Scientist: The target is the alkaline phosphatase synthesis transcriptional regulatory protein PhoP from Lacticaseibacillus paracasei.

Target sequence: MTPKEFELLLYMAKRANRILSREQLLNAIWNFDYAGETRIVDVHISHLREKIEQDTKNPQYIRTVRGFGYKFEVAKT

Starting nanobody, numbered sequentially: QVQLQESGGGLVQAGGSLRLSCAASGSIDSDTTMGWYRQAPGKQREFVAISVDEILVVAGSVKGRFTISRDNAKNTVYLQMNSLEPEDTAVYYCNVYEDDIRYWGQGTQVTVSA

Structure prediction before any mutation:
């Protein structure tokens, strides 16, 4: 797991069950270093899924919310 | 500032169980991120499990076999490893993330024999 993948996991898990836009994730993890290029978010989400999801085609933690962004989903306490 | 002490590793037969412990000392609070990573010979260090606040995440490759838990009163994180396989053989590292600094333990060897 790269440092950026770890930072992404940490940020999303701390905001579990919230919808996080690609722009929000880009700003939080990469600040403005990649302003306007949200594809880096999608690549890192894909890499993170490969490491934490049992089946990346049926993700249980990192859900895509089509048209809005991503959500880190966990079982309720 | 943060010191980590891993314990619980050792040699176990396939199908067996081990419980790893990692006690943290220093300035640690209940929202400190703690976790487990492992490195097998000739491979990259890989994620095993993490505790982020009250959120527990386990790598997909060990889901259903490994469980992470935390005792905040003792600043200790645990990794319960069940149904061990030879592929689980590695040095297991405790990791703490506090104030933008990642602290690593010395590692504990887990060896699973056929």
């Amino acid at each position: 797991m790269t440092p950026k993948e770890f930072e992404l996991l940490l940020y999303m898990a701390k905001r579990a069950n919230r919808i996080l836009s690609r722009e929000q994730l880009l700003n939080a993890i990469w600040n403005f270093d990649y302003a306007g290029e949200t594809r880096i978010v999608d690549v890192h989400i894909s890499h993170l899924r490969e490491k934490i999801e049992q089946d990346t085609k049926n993700p249980q933690y990192i859900r895509t919310v089509r048209g809005f962004g991503y959500k880190f989903e966990v079982a309720k306490t | 500032q943060v010191q980590l002490q891993e314990s619980g590793g050792g040699l176990v037969q396939a199908g067996g169980s081990l419980r790893l412990s990692c006690a943290a000392s220093g300035s640690i609070d209940s929202d400190t991120t703690m976790g487990w990573y492992r490195q097998a010979p000739g491979k990259q260090r890989e994620f095993v499990a993490i505790s982020v606040d009250e959120i527990l995440v386990v790598a997909g490759s060990v889901k259903g076999r490994f469980t992470i838990s935390r005792d905040n009163a003792k600043n200790t994180v645990y990794l319960q490893m069940n149904s061990l396989e030879p592929e689980d053989t590695a040095v297991y590292y405790c990791n703490v993330y506090e104030d933008d600094i990642r602290y690593w333990g010395q590692g504990t060897q887990v060896t699973v024999s056929a």

Colleague: All structures and binding outcomes here come from computational prediction, not measurement.

Scientist: The first trial gives the nanobody threonine in place of Val52, lysine in place of Ile55 and alanine in place of Asn95. Val52 touches target Leu10, Ala13 and Lys14, Ile55 touches target Val74, and Asn95 has no steady contact. What is the expected effect?

Colleague: Binding is expected to diminish, so the starting design remains our reference. No reliable pose emerges. Polar groups may be costly against these largely nonpolar partners.

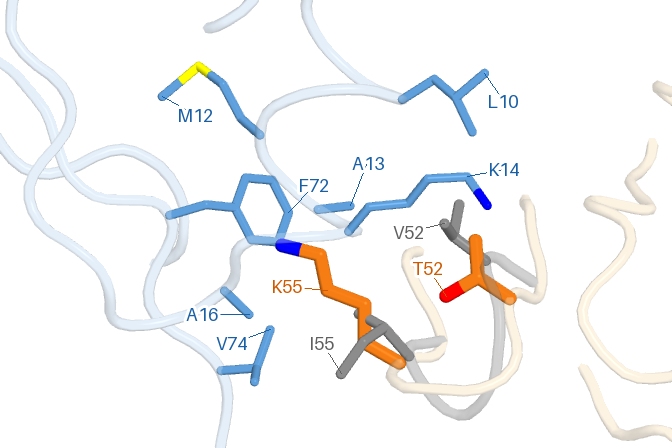
Lys55 and Thr52 on the earlier pose near target Leu10, Ala13 and Val74, with old side chains gray, new ones orange and target residues blue. These views use one predicted model apiece and draw its polar contacts as dashes; the text follows the consensus of the predictions, so the two can differ.

Scientist: Next come methionine in place of Ile55 and tryptophan in place of Val57, which rests on target Tyr61 and Phe72. Gain, loss or neutral?

Colleague: A predicted loss, with the placement uncertain. Both remain hydrophobic, so length or bulk could be the trouble.

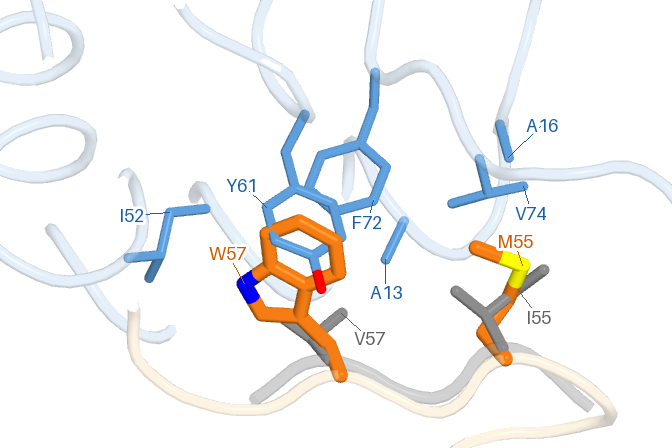
Met55 and Trp57 laid onto the earlier pose, near target Tyr61, Phe72 and Val74.

Scientist: Is binding enhanced by threonine in place of Ile55, glutamine in place of Val57 and serine in place of Asn95?

Colleague: No, it is predicted to be essentially unaltered, and the reference stays. The pose changes, though. Thr55 meets target Ile19, while Gln57 touches target Arg18 and Ile19 and hydrogen-bonds to the latter's backbone. This says little about whether the original site accepts polar residues.

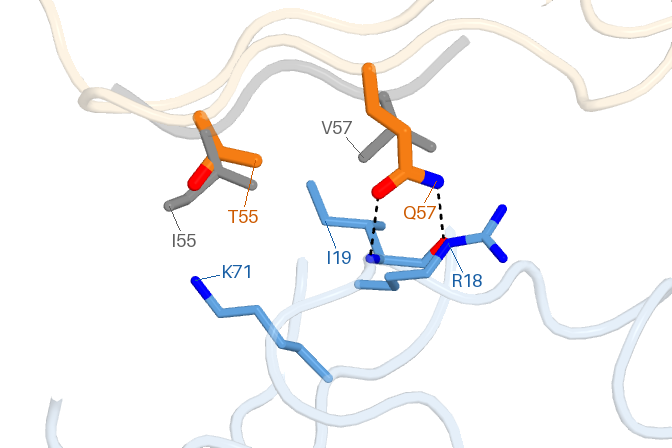
Gln57 and Thr55 near target Arg18 and Ile19, with the old binder laid onto the new pose.

Scientist: In CDR3, Tyr97 contacts target Phe6 and Leu10, and Arg102 contacts Phe6. What should glutamate in place of Tyr97 and tyrosine in place of Arg102 do?

Colleague: They are expected to weaken binding, and no convincing complex forms. Trading a ring for a charge beside two hydrophobic residues is a plausible cause, though Tyr102 may contribute.

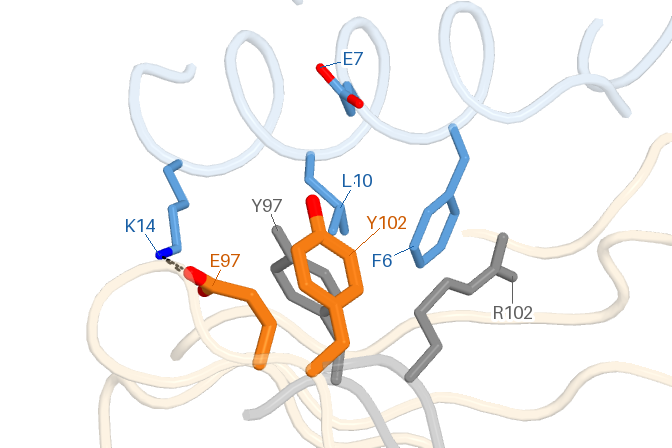
Glu97 and Tyr102 near target Phe6 and Leu10.

Scientist: How would you label serine in place of Leu56, which grazes target Tyr61, with isoleucine in place of Val57?

Colleague: As a computed loss, without a dependable pose. Leu56 may help shape CDR2, or isoleucine may fit poorly; the contacts don't settle it.

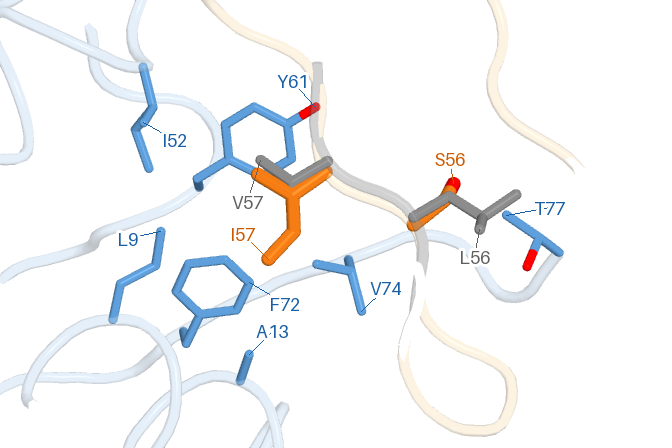
Ile57 and Ser56 near target Tyr61 and Phe72.

Scientist: Does valine in place of Ile55, beside target Val74, enhance binding when paired with threonine in place of Ile101, which has no steady contact?

Colleague: Yes, predicted binding improves, and this becomes the reference. Val55 touches target Ala13 as well as Val74, while Thr101 makes no lasting contact. Nanobody Lys63 picks up target Gln54, and a backbone hydrogen bond between nanobody Gly60 and target Ile52 disappears. The shorter side chain may sit more snugly, but neither mutation is tested alone.

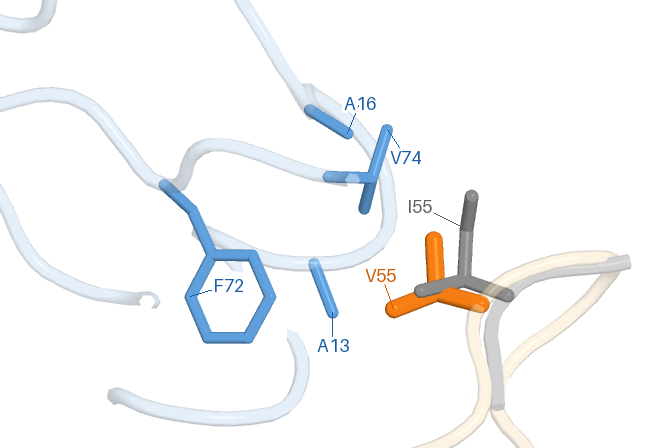
Valine in place of Ile55, near target Ala13 and Val74.

Scientist: Now take leucine in place of both Ile50 and Val52, valine in place of Ala59 and serine in place of Tyr97. On the target, Ile50 touches Phe6; Val52 touches Leu10, Ala13 and Lys14; Ala59 brushes Lys51 and Ile52; and Tyr97 covers Phe6 and Leu10. What is expected?

Colleague: Much weaker binding is expected, with no trustworthy pose. Losing the ring at 97 or crowding positions 52 and 59 could each explain it.

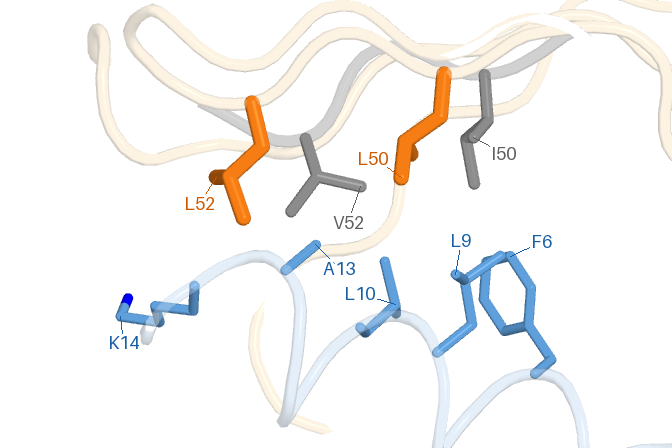
Leu52 and Leu50 near target Phe6, Leu10 and Ala13.

Scientist: Gain, loss or neutral for glutamate in place of Leu56, at the edge of target Tyr61, and glutamine in place of Tyr97?

Colleague: A large predicted loss, and the nanobody finds no clear seat. Every nonaromatic replacement at 97 has accompanied a decline, suggesting that target Phe6 and Leu10 favor a ring, although other mutations always came along.

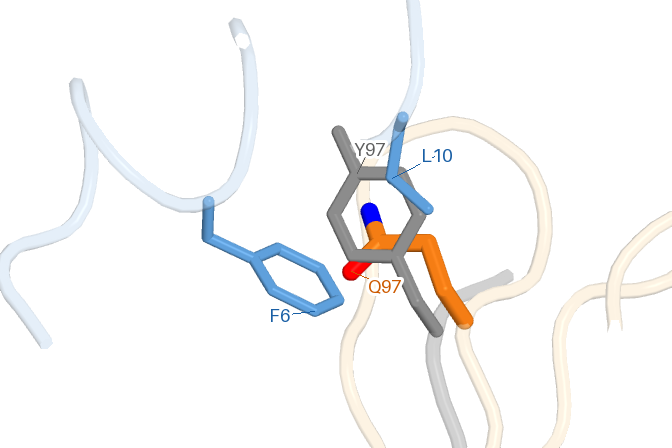
Glutamine in place of Tyr97, near target Phe6 and Leu10.

Scientist: Consider phenylalanine in place of both Val57 and Tyr97, with histidine in place of Arg102. Val57 now touches target Ile52, Tyr61 and Phe72, and the other two share target Phe6. Is binding enhanced?

Colleague: Yes, in the prediction, and all three carry forward. Phe57 keeps target Tyr61 and Phe72 and exchanges Ile52 for Leu9. Phe97 and His102 retain their predecessors' partners. Nanobody Val58 gains a backbone hydrogen bond to target Tyr61, the Gly60 bond returns, and the Lys63 contact goes. The ring at 57 may fill this aromatic patch better and help align the neighboring backbone.

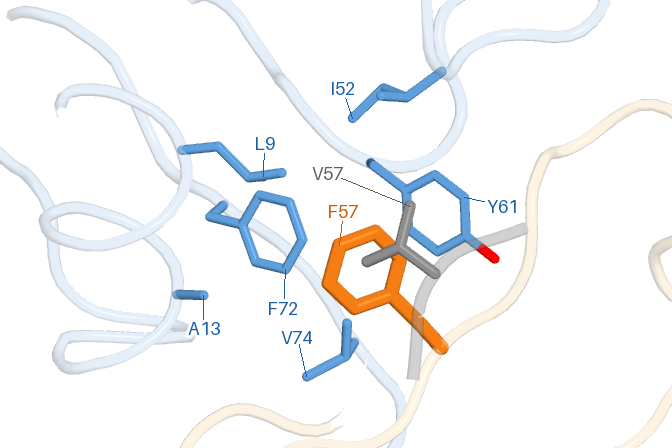
Phenylalanine in place of Val57, near target Leu9, Tyr61 and Phe72.

Scientist: What is the expected effect of serine in place of Asp29, which has no steady contact, and leucine in place of Ile50, against target Phe6?

Colleague: Stronger binding is expected, making this the reference. Leu50 reaches target Leu9 as well as Phe6, perhaps because it branches farther from the backbone. Ser29 has no regular partner. Leu50 also appeared in a large predicted loss, so its companions or surroundings probably mattered there.

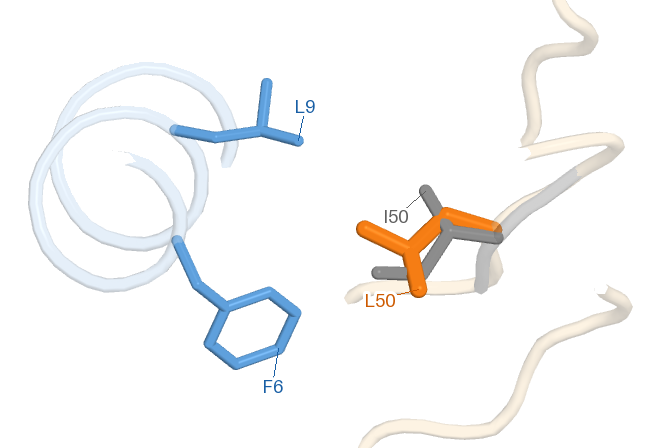
Leucine in place of Ile50, near target Phe6 and Leu9.

Scientist: How do you label tyrosine in place of Phe57, among target Leu9, Tyr61 and Phe72, plus leucine in place of Ala59, which skims target Ile52?

Colleague: A large computed loss, with no well-defined complex. The hydroxyl may be buried without a partner, or leucine may crowd the backbone hydrogen bonds on either side of 59.

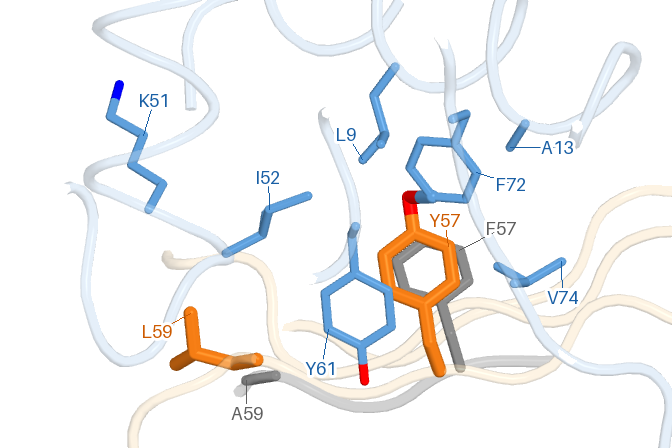
Tyr57 and Leu59 near target Leu9, Ile52, Tyr61 and Phe72.

Scientist: Another trial has proline in place of Ser30, methionine in place of Thr32, valine in place of Thr33 and glutamine in place of Glu98. Only Thr33 steadily touches the target, at Leu10. Is binding enhanced?

Colleague: Yes, modelled binding is enhanced, and all four join the reference. Val33 keeps the Leu10 contact, and the others acquire none. Swapping a hydroxyl for a methyl should suit a leucine neighbor, and proline may stiffen CDR1, but the credit can't be divided.

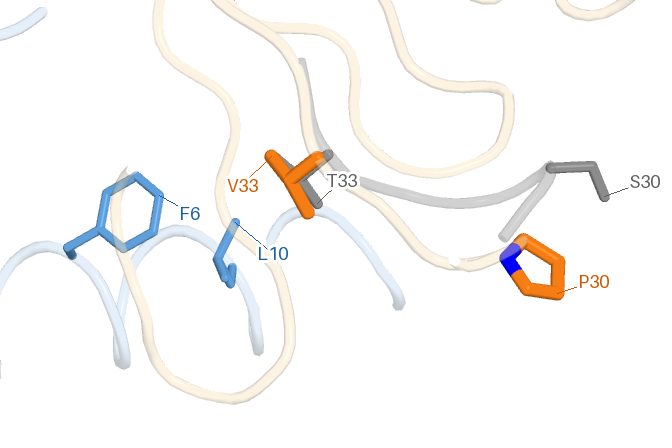
Val33 and Pro30, with target Phe6 and Leu10.

Scientist: Suppose we put glutamate in place of both Val33 and Asp53, arginine in place of Leu50 and valine in place of His102. Val33, Leu50 and His102 together cover target Phe6, Leu9 and Leu10, while Asp53 only brushes target Lys14. What should happen?

Colleague: Binding is expected to fall sharply, and the pose is unresolved. Charges at 33 and 50 would probably have to shed water against the hydrophobic face of the helix.

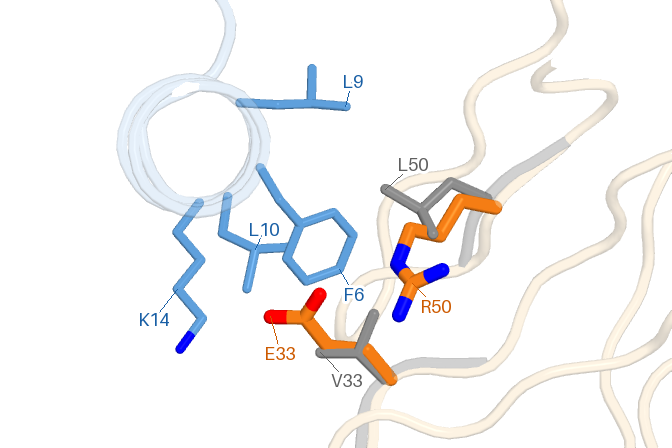
Glu33 and Arg50 laid onto the earlier pose, near target Phe6, Leu9 and Leu10.

Scientist: Gain, loss or neutral for serine in place of Glu54, which lacks a steady partner, and valine back in place of Phe57?

Colleague: A predicted loss. Val57 still touches target Tyr61 and Phe72 but trades Leu9 for Ile52, and Ser54 makes no steady contact. That supports a benefit from the ring, without ruling out an indirect effect at 54.

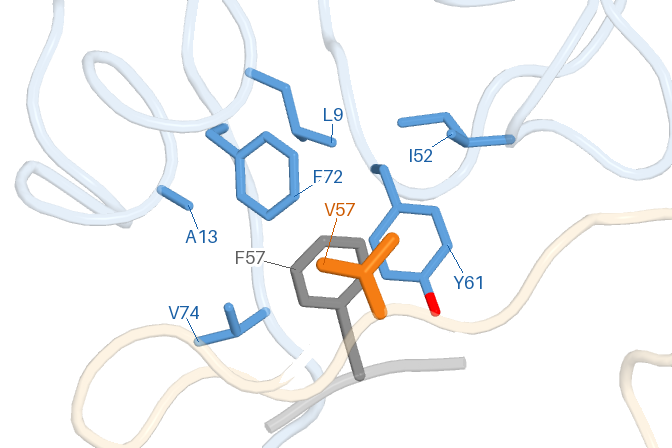
Valine in place of Phe57, near target Leu9, Ile52, Tyr61 and Phe72.

Scientist: Is binding enhanced with lysine in place of Val33, serine in place of Val55 and leucine in place of Val58? Those valines meet target Leu10, Val74 and Tyr61, respectively, the last through a backbone hydrogen bond.

Colleague: No, it is predicted to be greatly diminished, with no credible docking. Charges of both signs at 33 have now accompanied large declines, consistent with a nonpolar preference, though the other mutations could share the blame.

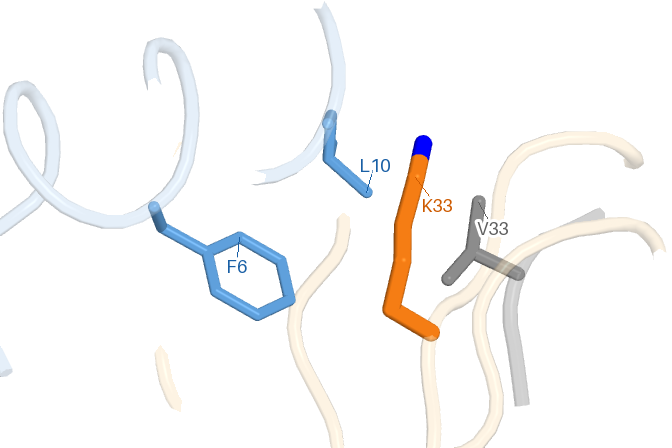
Lysine in place of Val33, near target Phe6 and Leu10.

Scientist: What do you expect from methionine in place of Val58, the partner of target Tyr61, and tyrosine in place of His102, beside target Phe6?

Colleague: A steep drop in predicted binding, leaving the pose in doubt. Even a backbone bond can depend on its side chain, and valine's branching may favor the extended shape needed at 58. Tyrosine at 102 has also featured in an earlier loss, so either could be responsible.

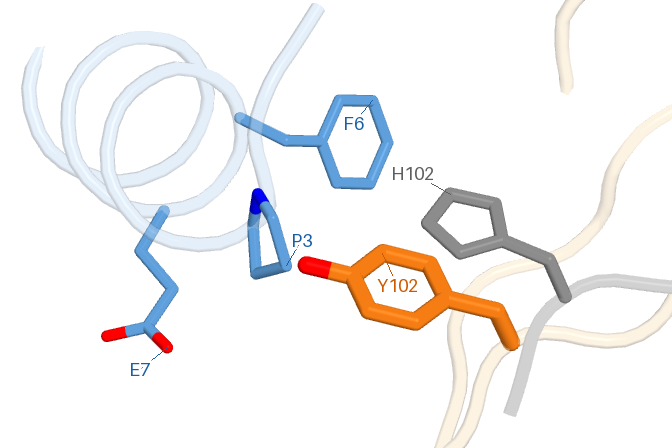
Tyrosine in place of His102, near target Pro3, Phe6 and Glu7.

Scientist: Next is isoleucine in place of both Leu50 and Phe57, glutamate in place of Asp53 and tyrosine in place of Phe97. The old residues at 50 and 57 share target Leu9, Asp53 grazes target Lys14, and Phe97 covers target Phe6 and Leu10. Which label applies?

Colleague: Loss, by prediction. Ile50 gives up Leu9, while Glu53 and Tyr97 keep the same partners. Ile57 touches target Leu9, Ile52, Tyr61 and Phe72. Nanobody Val55 regains target Ala13 and Gly60 adds a backbone bond to target Lys51, but Val58 loses its bond to Tyr61. Shape and backbone alignment may matter more than a longer list of neighbors.

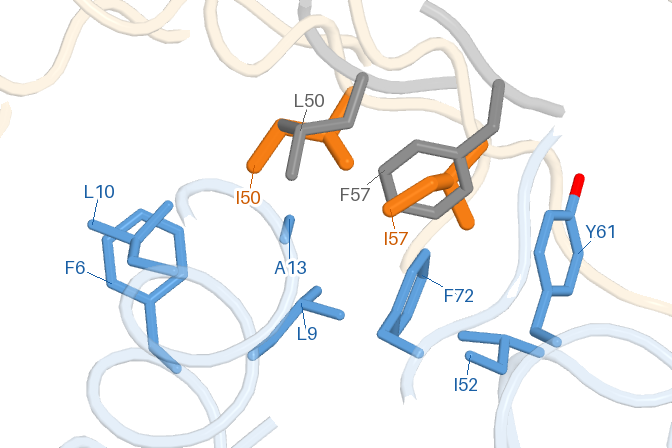
Ile57 and Ile50 near target Phe6, Leu9, Tyr61 and Phe72.

Scientist: Is binding enhanced by phenylalanine in place of Leu50, glycine in place of Val55, leucine in place of Phe57 and tyrosine in place of Phe97? The old residues cover target Phe6, Leu9, Leu10, Tyr61, Phe72 and Val74.

Colleague: No, computed binding is far weaker, and no firm pose appears. Phe50 may be too bulky, glycine removes the side chain facing target Val74, and leucine lacks the flat ring at 57.

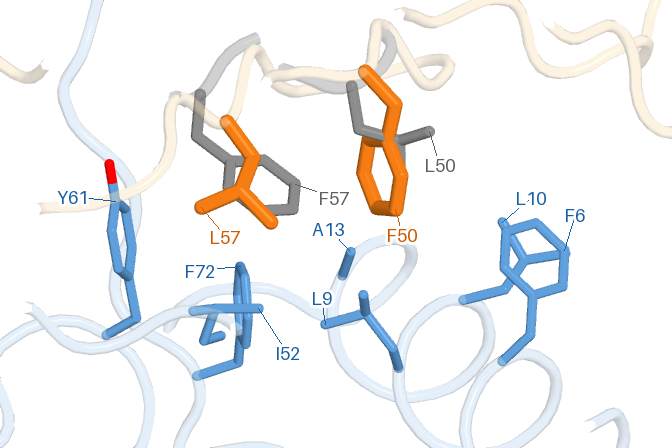
Leu57 and Phe50 near target Phe6, Leu9, Tyr61 and Phe72.

Scientist: Which design is best overall?

Colleague: The reference carrying Ser29, Pro30, Met32, Val33, Leu50, Val55, Phe57, Phe97, Gln98, Thr101 and His102. Its predicted binding is far better than the starting design's, though confidence in the interface is moderate.

Final sequence: QVQLQESGGGLVQAGGSLRLSCAASGSISPDMVMGWYRQAPGKQREFVALSVDEVLFVAGSVKGRFTISRDNAKNTVYLQMNSLEPEDTAVYYCNVFQDDTHYWGQGTQVTVSA

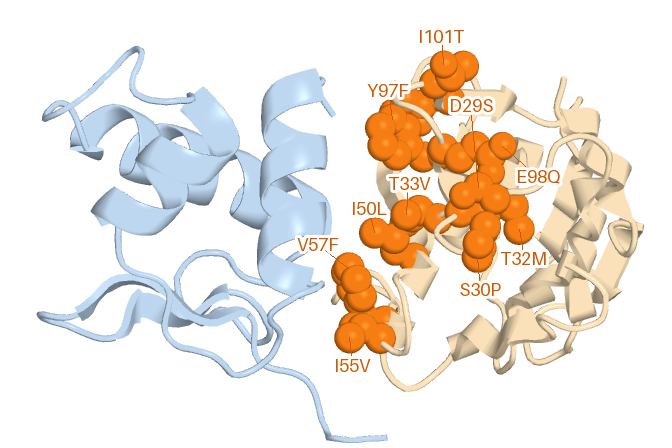
The final complex, with the target pale blue, the nanobody pale orange and side chains that differ from the start as orange spheres.

Scientist: So what does this target want from a binder?

Colleague: The predictions favor closely fitted, mostly nonpolar side chains. Against the target helix bearing Phe6, Leu9, Leu10 and Ala13, that means valine at nanobody positions 33 and 52, leucine at 50, an aromatic ring at 97 and histidine at 102. They favor phenylalanine at 57 against target Leu9, Tyr61 and Phe72, and a compact valine at 55 against target Val74. Nanobody Phe47, never varied, covers target Met1 and Ile52, while Val58 and Gly60 supply backbone hydrogen bonds to target Tyr61 and Ile52.

They disfavor charges at 33, 50, 55 and 97, polar replacements for Leu56, rings larger than phenylalanine's at 57, longer side chains at 58 and 59, and tyrosine at 102. Each of these preferences is inferred from mutations made in combination.